Side-chain preferences of a nanobody designed against ATP synthase subunit delta

The target was ATP synthase subunit delta from Myxococcota, a subunit that helps link the enzyme's catalytic head to its peripheral stalk. The modelled binding site was formed mainly by helices and strands, and it mixed charged side chains with nonpolar patches.

The target sequence, which may cover only part of the protein, was: MINGSLAKRYARALMSLAPNAATRDRYLATLGDFTTACKTHDDADPSGESDLINVLDAGHHTLANRRAILHAVLRKVGADPNMVKFFDLVLERGRISGTEQIFLHYRDLADEAAGRIRATVKTASALDPSSTTRIKGALEQATGKTVLLETKVDPELIGGLVAHVGSYTLDRSVRTSLDKLRSSLRS

The starting binder was a nanobody (VHH) with the sequence: EVQLVESGGGLVQPGGSLRLSCAASGFDIGFGWMSWVRQAPGKGLEWIGRIKNDDEKTYNPSLESLVTISRDNSKNTLYLQMNSLRAEDTATYYCARIASYYTGDDPFIYYWGQGTTVTVSS

Structure prediction before any mutation:
């Protein structure tokens, strides 16, 4: 398992390999798909020893065997040669168990570079598409950024909405704008 | 190199049915999330639905009764079955690979096909 500062260094290194915004976002998607593959559990093996991340991190497998397994998975997710080189380095340095942390830091860097921010909105009942569009627009106006909106239903809410914007840092201007947003959407 | 190639579009009469195909190469469609998106002339993009790597499907509620997404992993091919077609279904239809970490209504698409055109007309 790697510390947050080390994971951030790997994420910055991968960011530096991307020559343009399209490739930056492809690397983001590839990291996400690989992370999802690593978390897939085979219910036929409750110990989790056959889970991809545990096989790749296991000391009783040779580095050559672990690299072969890594490359097979990377081919299935469509990783380009630079992504393969990046994952080879992570594996060789014994840091493959930190892939999810690397992904989360890379996502933050990619989102910042693209001027986009993630938001989760909880409501007591499911939102219709027009309400979802209005909330997204209000958040975009409040933040000045492109908003990637996820909606969730929490039946224990007694009306209104609860919004979380961003995953790491919430400054005072965002909090003030969120309070205004809540007031405007209750109209 | 990842490529998505749609086919099966064409002219169809109202009330008809059509199956679109999306041949994928450079990745395994069983390892990831796929989506269909369409664009009617002069309109914005409209999301049709998504299929996950575990075959769970989610559809645009307005289209749910009219469409079915499926895939054949042995052919590395995604399908969109459309029934009871109407003139308003005239559009260019795109196959897309979307990010598996993204669960909102606004899918993050990182590979697009060229599209196939469907025209519903008498």

Residues were numbered sequentially along each chain, without an antibody numbering scheme. All structures and effects on binding were computed, and none was measured. In each round, a variant was made from the best design so far, termed the template, and compared with it.

The first round tested Y110F in CDR3, and owing to this substitution the predicted complex weakened greatly. In the template, Tyr110 rested against the target's Arg26 and Ala29 and hydrogen-bonded to its Asp33. Phenylalanine kept the ring but lacked the hydroxyl, and the variant could not be placed on the target with confidence. The bond to Asp33 therefore seemed important in the starting design, which remained the template.

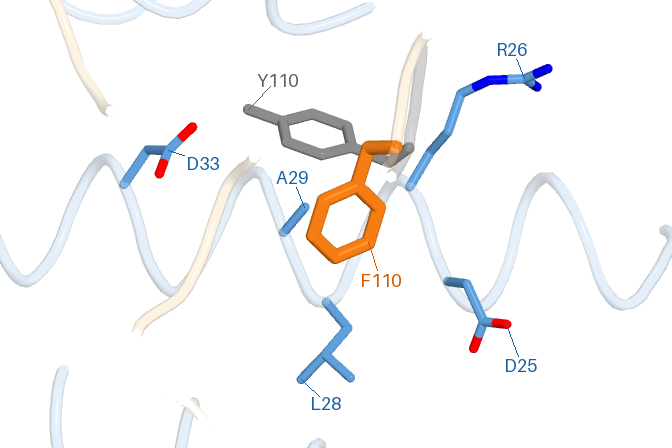
Y110F overlaid on the template's pose near target Arg26, Ala29 and Asp33, with the old side chain in gray, the new one in orange and target residues in blue. The close-ups each come from a single predicted structure, whose polar contacts are dashed; some don't hold up in repeat predictions, and the text doesn't count them.

With F31V in round 2, predicted binding fell sharply. Phe31 of CDR1 had lain against the target's Ala37, Lys76 and Val77, whereas the variant had no reliable binding mode. Valine is also hydrophobic, but it was probably too short to span this patch, and phenylalanine was retained.

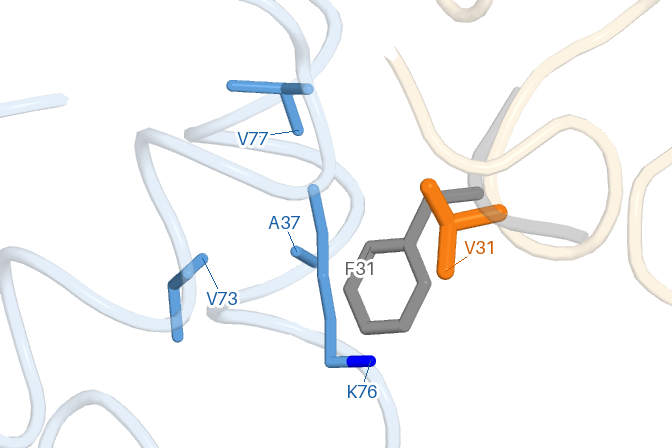
F31V overlaid on the template's pose, with target Ala37, Val73, Lys76 and Val77.

When A99K was included in round 3, the binder was expected to underperform the template by a wide margin. Ala99 of CDR3 only grazed the target's Ala29 and Asp33. A lysine might in principle have paired with that aspartate, but no dependable complex emerged, which suggested too little room for a long side chain. The substitution was dropped.

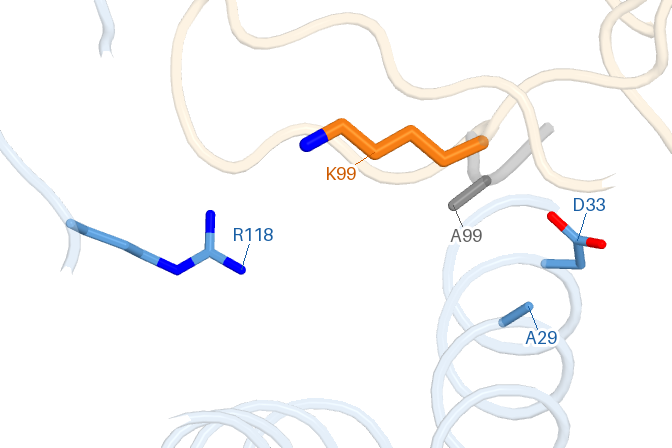
A99K beside target Ala29, Asp33 and Arg118.

Round 4 combined G26P+R97F, which made the binder stick far less tightly in the model. Gly26 of CDR1 had merely brushed the target's Arg75 and Gly78, while Arg97 of CDR3 formed a salt bridge with target Asp33 and a hydrogen bond to the backbone of target Val77. Phenylalanine could supply neither interaction, and proline may also have distorted CDR1. The variant's position was uncertain, the two effects could not be separated, and neither change was kept.

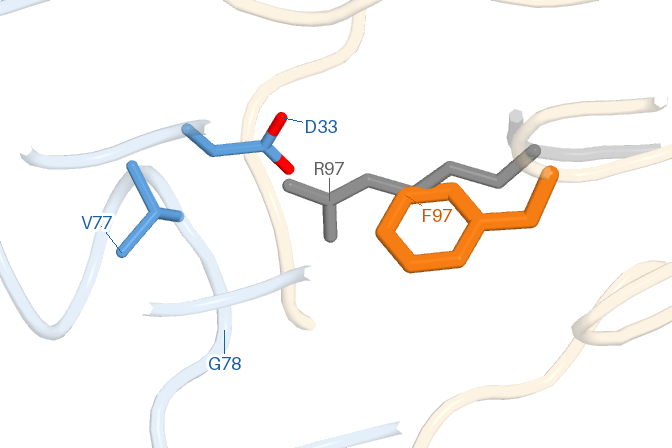
R97F overlaid on the template's pose, with target Asp33, Val77 and Gly78.

Owing to D28N+S100T in round 5, the modelled complex became much weaker and lost its defined arrangement. Asp28 of CDR1 had held target Lys76 through packing, a backbone hydrogen bond and a salt bridge, and Ser100 of CDR3 had hydrogen-bonded to target Asp33 and Thr36. Asparagine removed the charge needed for the salt bridge, while threonine added a methyl group that may have crowded a close polar contact. Either could have been responsible, and the pair was set aside.

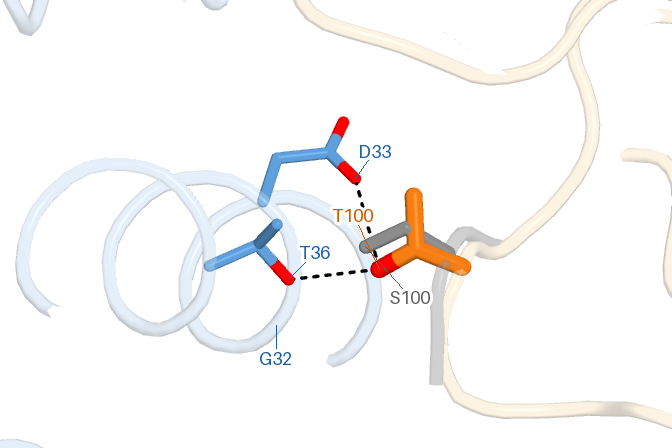
S100T beside target Gly32, Asp33 and Thr36.

With Y101R+Y102F in round 6, computed binding weakened severely. In CDR3, Tyr101 had packed against the target's Leu28, Phe103 and Arg118, and Tyr102 against its Leu148. The first change brought a positive charge to a partly nonpolar surface that already carried an arginine, and the second removed a hydroxyl. No trustworthy structure showed which mattered more, and both tyrosines stayed.

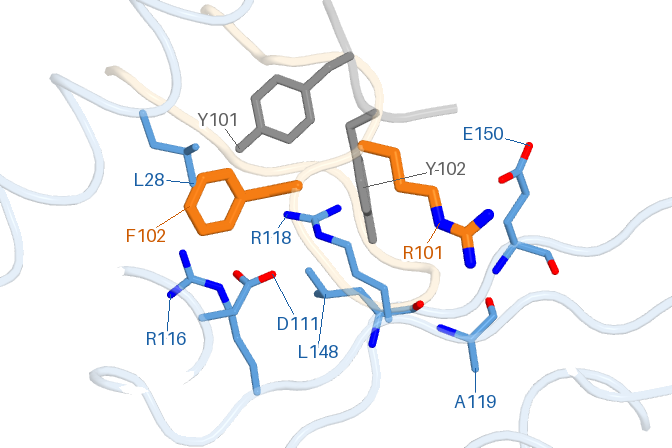
Y101R+Y102F overlaid on the template's pose, with target residues including Leu28, Arg118, Leu148 and Glu150.

Carrying A99W in round 7, the binder was predicted to fall far short of the template. Tryptophan, like lysine before it, turned alanine's light contact with target Ala29 and Asp33 into an unresolved binding mode. The similar results for two chemically different large residues pointed to a limit on size, and alanine was kept.

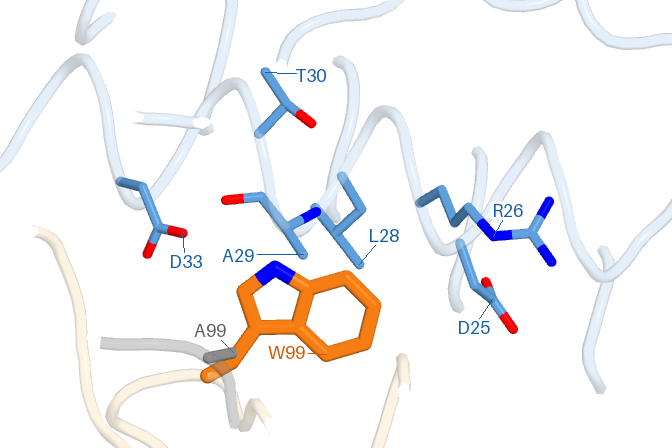
A99W overlaid on the template's pose, with target residues including Arg26, Ala29, Thr30 and Asp33.

In round 8, D105P+D106E made the binder grip the target more tightly in the prediction. Both CDR3 aspartates had been marginal, with Asp105 near target Thr132 and Leu149 and Asp106 near target Lys136. Pro105 now packed against Thr132, while Glu106 still only skimmed Lys136. Elsewhere, the binder's Phe108 exchanged target Asp25 for target Arg116, and its Thr103 lost a hydrogen bond to target Glu150. Proline may have offered a better packing surface or stiffened the loop, although this round did not isolate either substitution. The variant became the template.

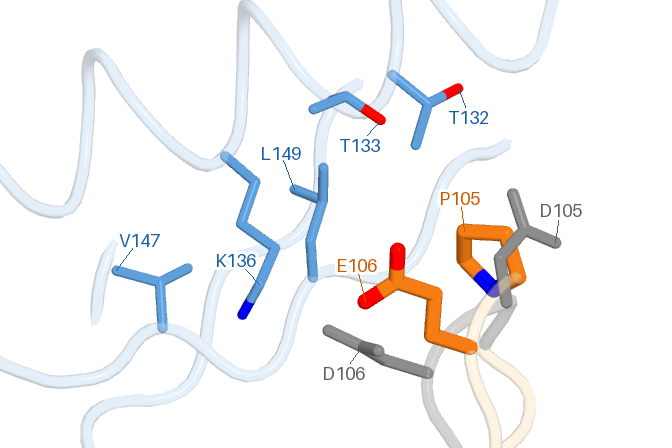
D105P+D106E with target Thr132, Thr133, Lys136, Val147 and Leu149.

Owing to G104E in round 9, the predicted complex weakened. Gly104 of CDR3 had sat lightly against target Leu149 and Glu150, but the glutamate found no stable partner, although the binder's Phe108 regained target Asp25. Repulsion from Glu150 or the loss of glycine's backbone freedom could have explained the decline. The template was unchanged.

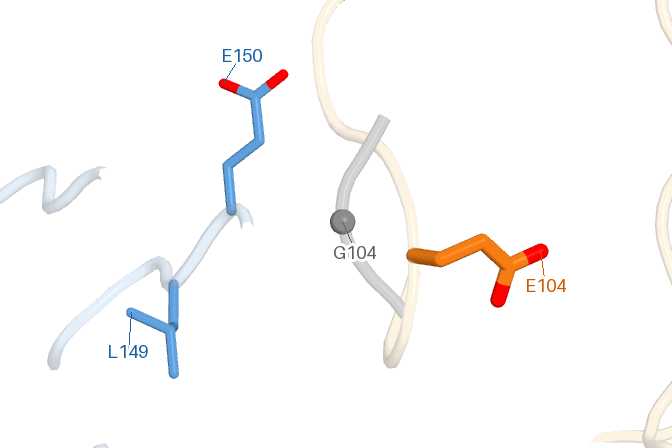
G104E beside target Leu149 and Glu150.

With S100Y in round 10, modelled binding dropped steeply. The binder's Ser100 had hydrogen-bonded to target Asp33 and Thr36, and the variant could not be positioned reliably. Tyrosine carries its hydroxyl much farther from the backbone, so it probably could not reproduce those bonds in the space available. Serine was retained.

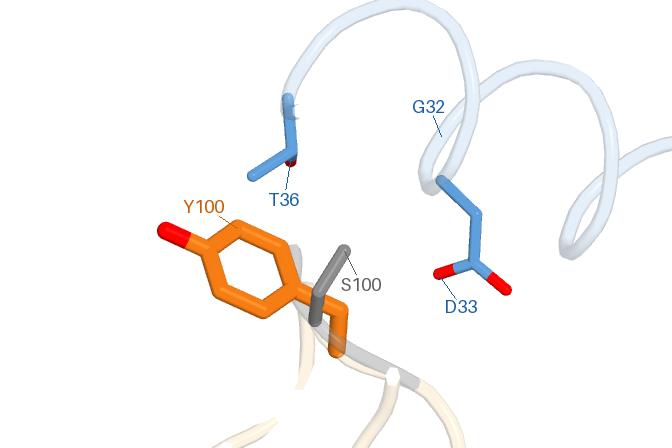
S100Y beside target Gly32, Asp33 and Thr36.

Once Y102L was included in round 11, the binder was expected to trail the template badly. By this stage, Tyr102 lay along target Leu148, Leu149 and Glu150 and hydrogen-bonded to the backbone of Leu149. Leucine kept only the contact with Leu148. New packing of binder Thr103 on target Glu150 and binder Phe108 on target Asp25 apparently did not make up for the ring's fit along the strand, and the variant was discarded.

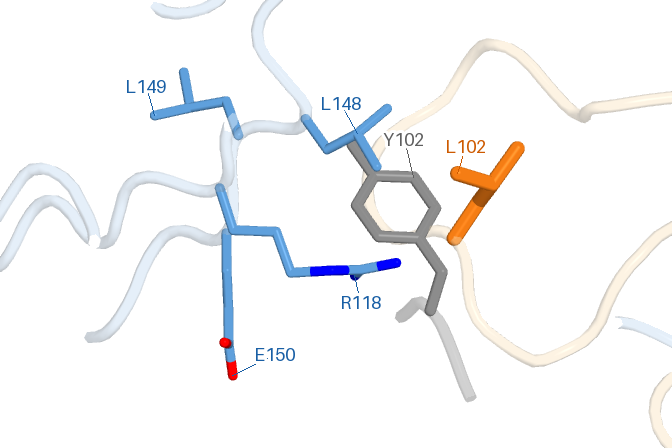
Y102L with target Arg118, Leu148, Leu149 and Glu150.

Round 12 tested the reversion E106D, which left the binder sticking about as well as before in the model. Asp106 packed against target Lys136 and formed a salt bridge with it, where glutamate had made only glancing contact. The added interaction brought no clear benefit, perhaps because exposed ion pairs compete with water. This suggested that position 105 had supplied the gain in round 8. The template kept Glu106.

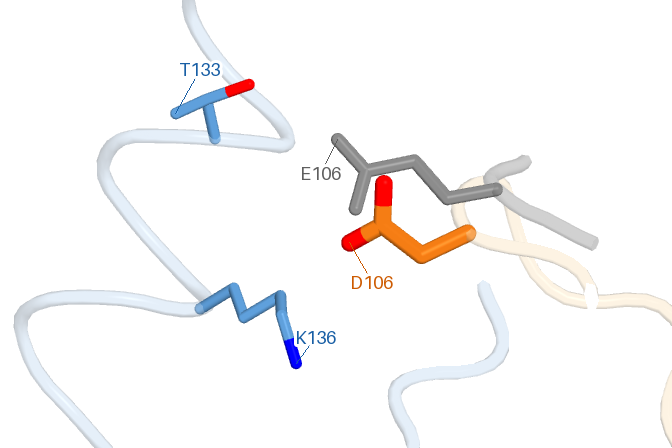
E106D beside target Thr133 and Lys136.

After P105V in round 13, the predicted complex stayed about as strong as before. Valine rested on target Thr132 as proline had, and the binder's Phe108 again reached target Asp25. A compact nonpolar side chain thus seemed sufficient at position 105, without any special need for proline's rigidity. Pro105 remained in the template.

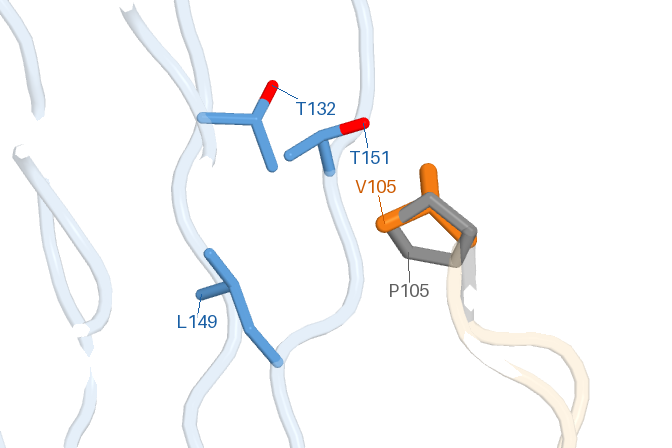
P105V with target Thr132, Leu149 and Thr151.

With G32V in round 14's place still unexamined, no conclusion about CDR1 position 32 was available; the substitution tested in this round was R97L alone, and with it predicted binding weakened greatly. Leucine could replace neither the salt bridge from binder Arg97 to target Asp33 nor its hydrogen bond to the backbone of target Val77, and no convincing complex was obtained. Unlike round 4, this variant isolated position 97 and supported a need for arginine, which was retained.

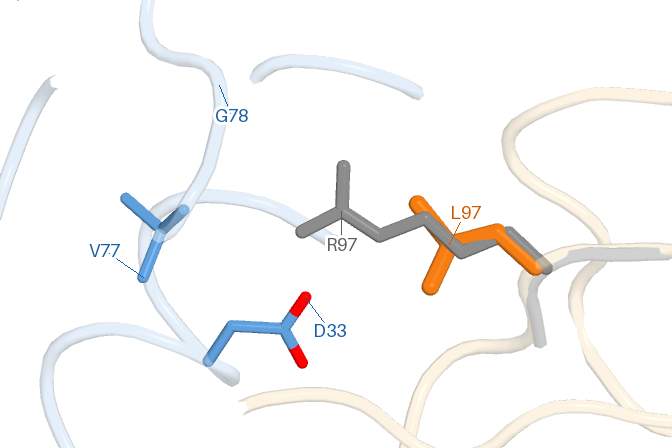
R97L overlaid on the template's pose, with target Asp33, Val77 and Gly78.

When G32V was included in round 15, the binder was predicted to outbind the template. Gly32 of CDR1 had scarcely reached target Asp33, whereas valine packed against it, plausibly filling a small gap. This appeared to outweigh the loss of contact between binder Phe31 and target Val77 and between binder Tyr101 and target Arg118. The variant became the template.

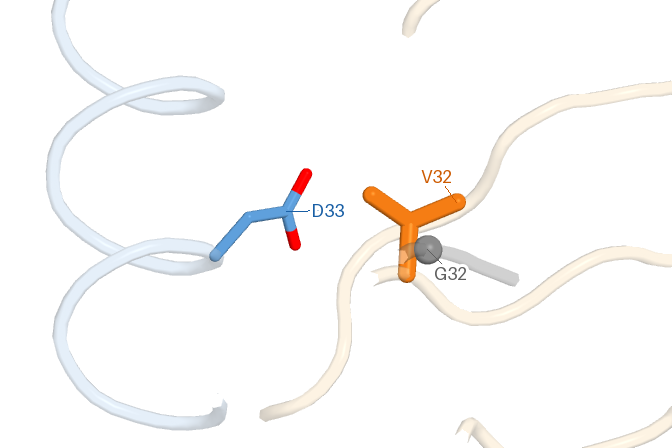
G32V beside target Asp33.

Round 16 returned to Y110F, which now made the binder stick more tightly in the model. In this template, Tyr110 packed only against target Ala29 and no longer hydrogen-bonded to target Asp33. Phenylalanine spread across the target's Asp25, Leu28 and Ala29. The binder's Ser100 also gained a hydrogen bond to the backbone of target Gly32, while its Phe31 lost contact with target Ala37. The contrast with the first round suggested that the hydroxyl became dispensable once it had no partner, leaving the ring free to pack more broadly. The substitution was carried forward.

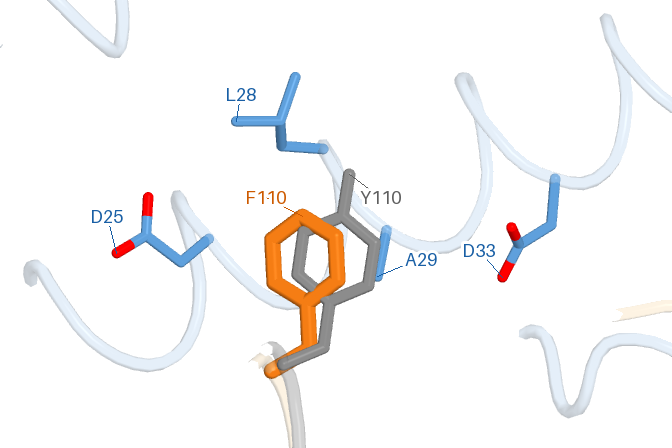
Y110F with target Asp25, Leu28, Ala29 and Asp33.

Owing to Y102I in round 17, the computed complex weakened drastically. The binder's Tyr102 had still covered target Leu148, Leu149 and Glu150 and bonded to the Leu149 backbone, whereas the variant had no credible placement. Like leucine, isoleucine lacked both the ring and the hydroxyl, so hydrophobicity alone seemed insufficient here. Tyrosine was kept.

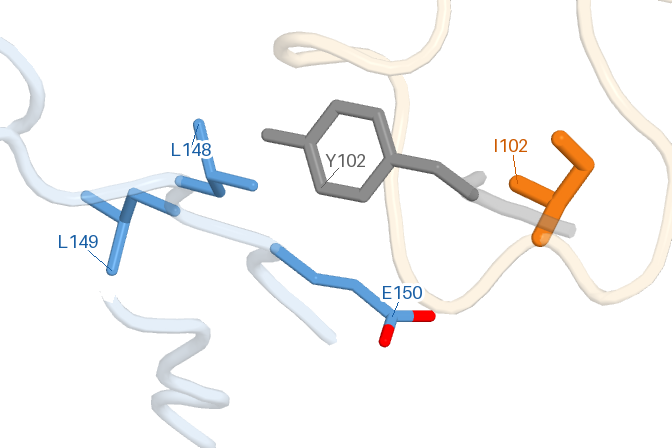
Y102I beside target Leu148, Leu149 and Glu150.

The best design overall was that of round 16, which carried G32V+D105P+D106E+Y110F. Its interface was modelled with confidence, and it was predicted to bind far better than the starting nanobody.

Its sequence was: EVQLVESGGGLVQPGGSLRLSCAASGFDIGFVWMSWVRQAPGKGLEWIGRIKNDDEKTYNPSLESLVTISRDNSKNTLYLQMNSLRAEDTATYYCARIASYYTGPEPFIFYWGQGTTVTVSS

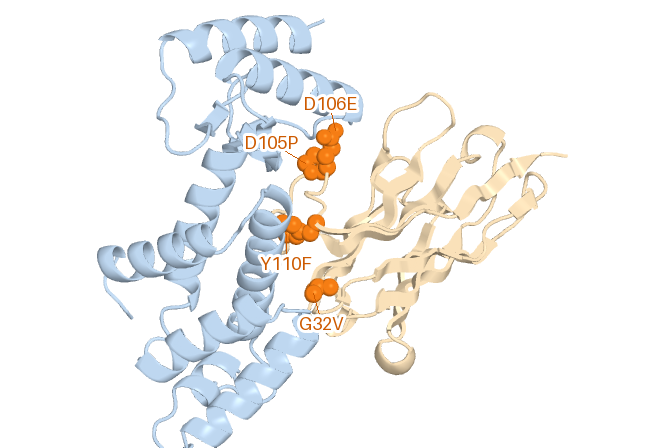
The whole final complex, with the target in pale blue, the binder in pale orange and the side chains that differ from the start as orange spheres.

Taken together, the predictions favored a binder organized around the target's Asp33. On the binder, this meant arginine at 97 for the salt bridge, a small hydrogen-bonding serine at 100 that also reached target Gly32 and Thr36, and valine at 32 for packing. Aromatic binder residues extended the interface, with Phe31 on target Lys76 and Tyr102 along the target strand from Leu148 to Glu150. Phenylalanine was preferred at binder position 110, but only in a setting where tyrosine no longer bonded to Asp33. The binder's Asp28, paired with target Lys76, and its Tyr101, against target Leu28, Phe103 and Arg107, also seemed worth preserving, although neither was varied alone. A compact nonpolar residue, proline or valine, suited binder position 105, and either acidic residue served at 106. The predictions disfavored bulky side chains at binder positions 99 and 100, hydrophobic replacements for Arg97, aliphatic replacements for the rings at 31 and 102, and glutamate in place of Gly104.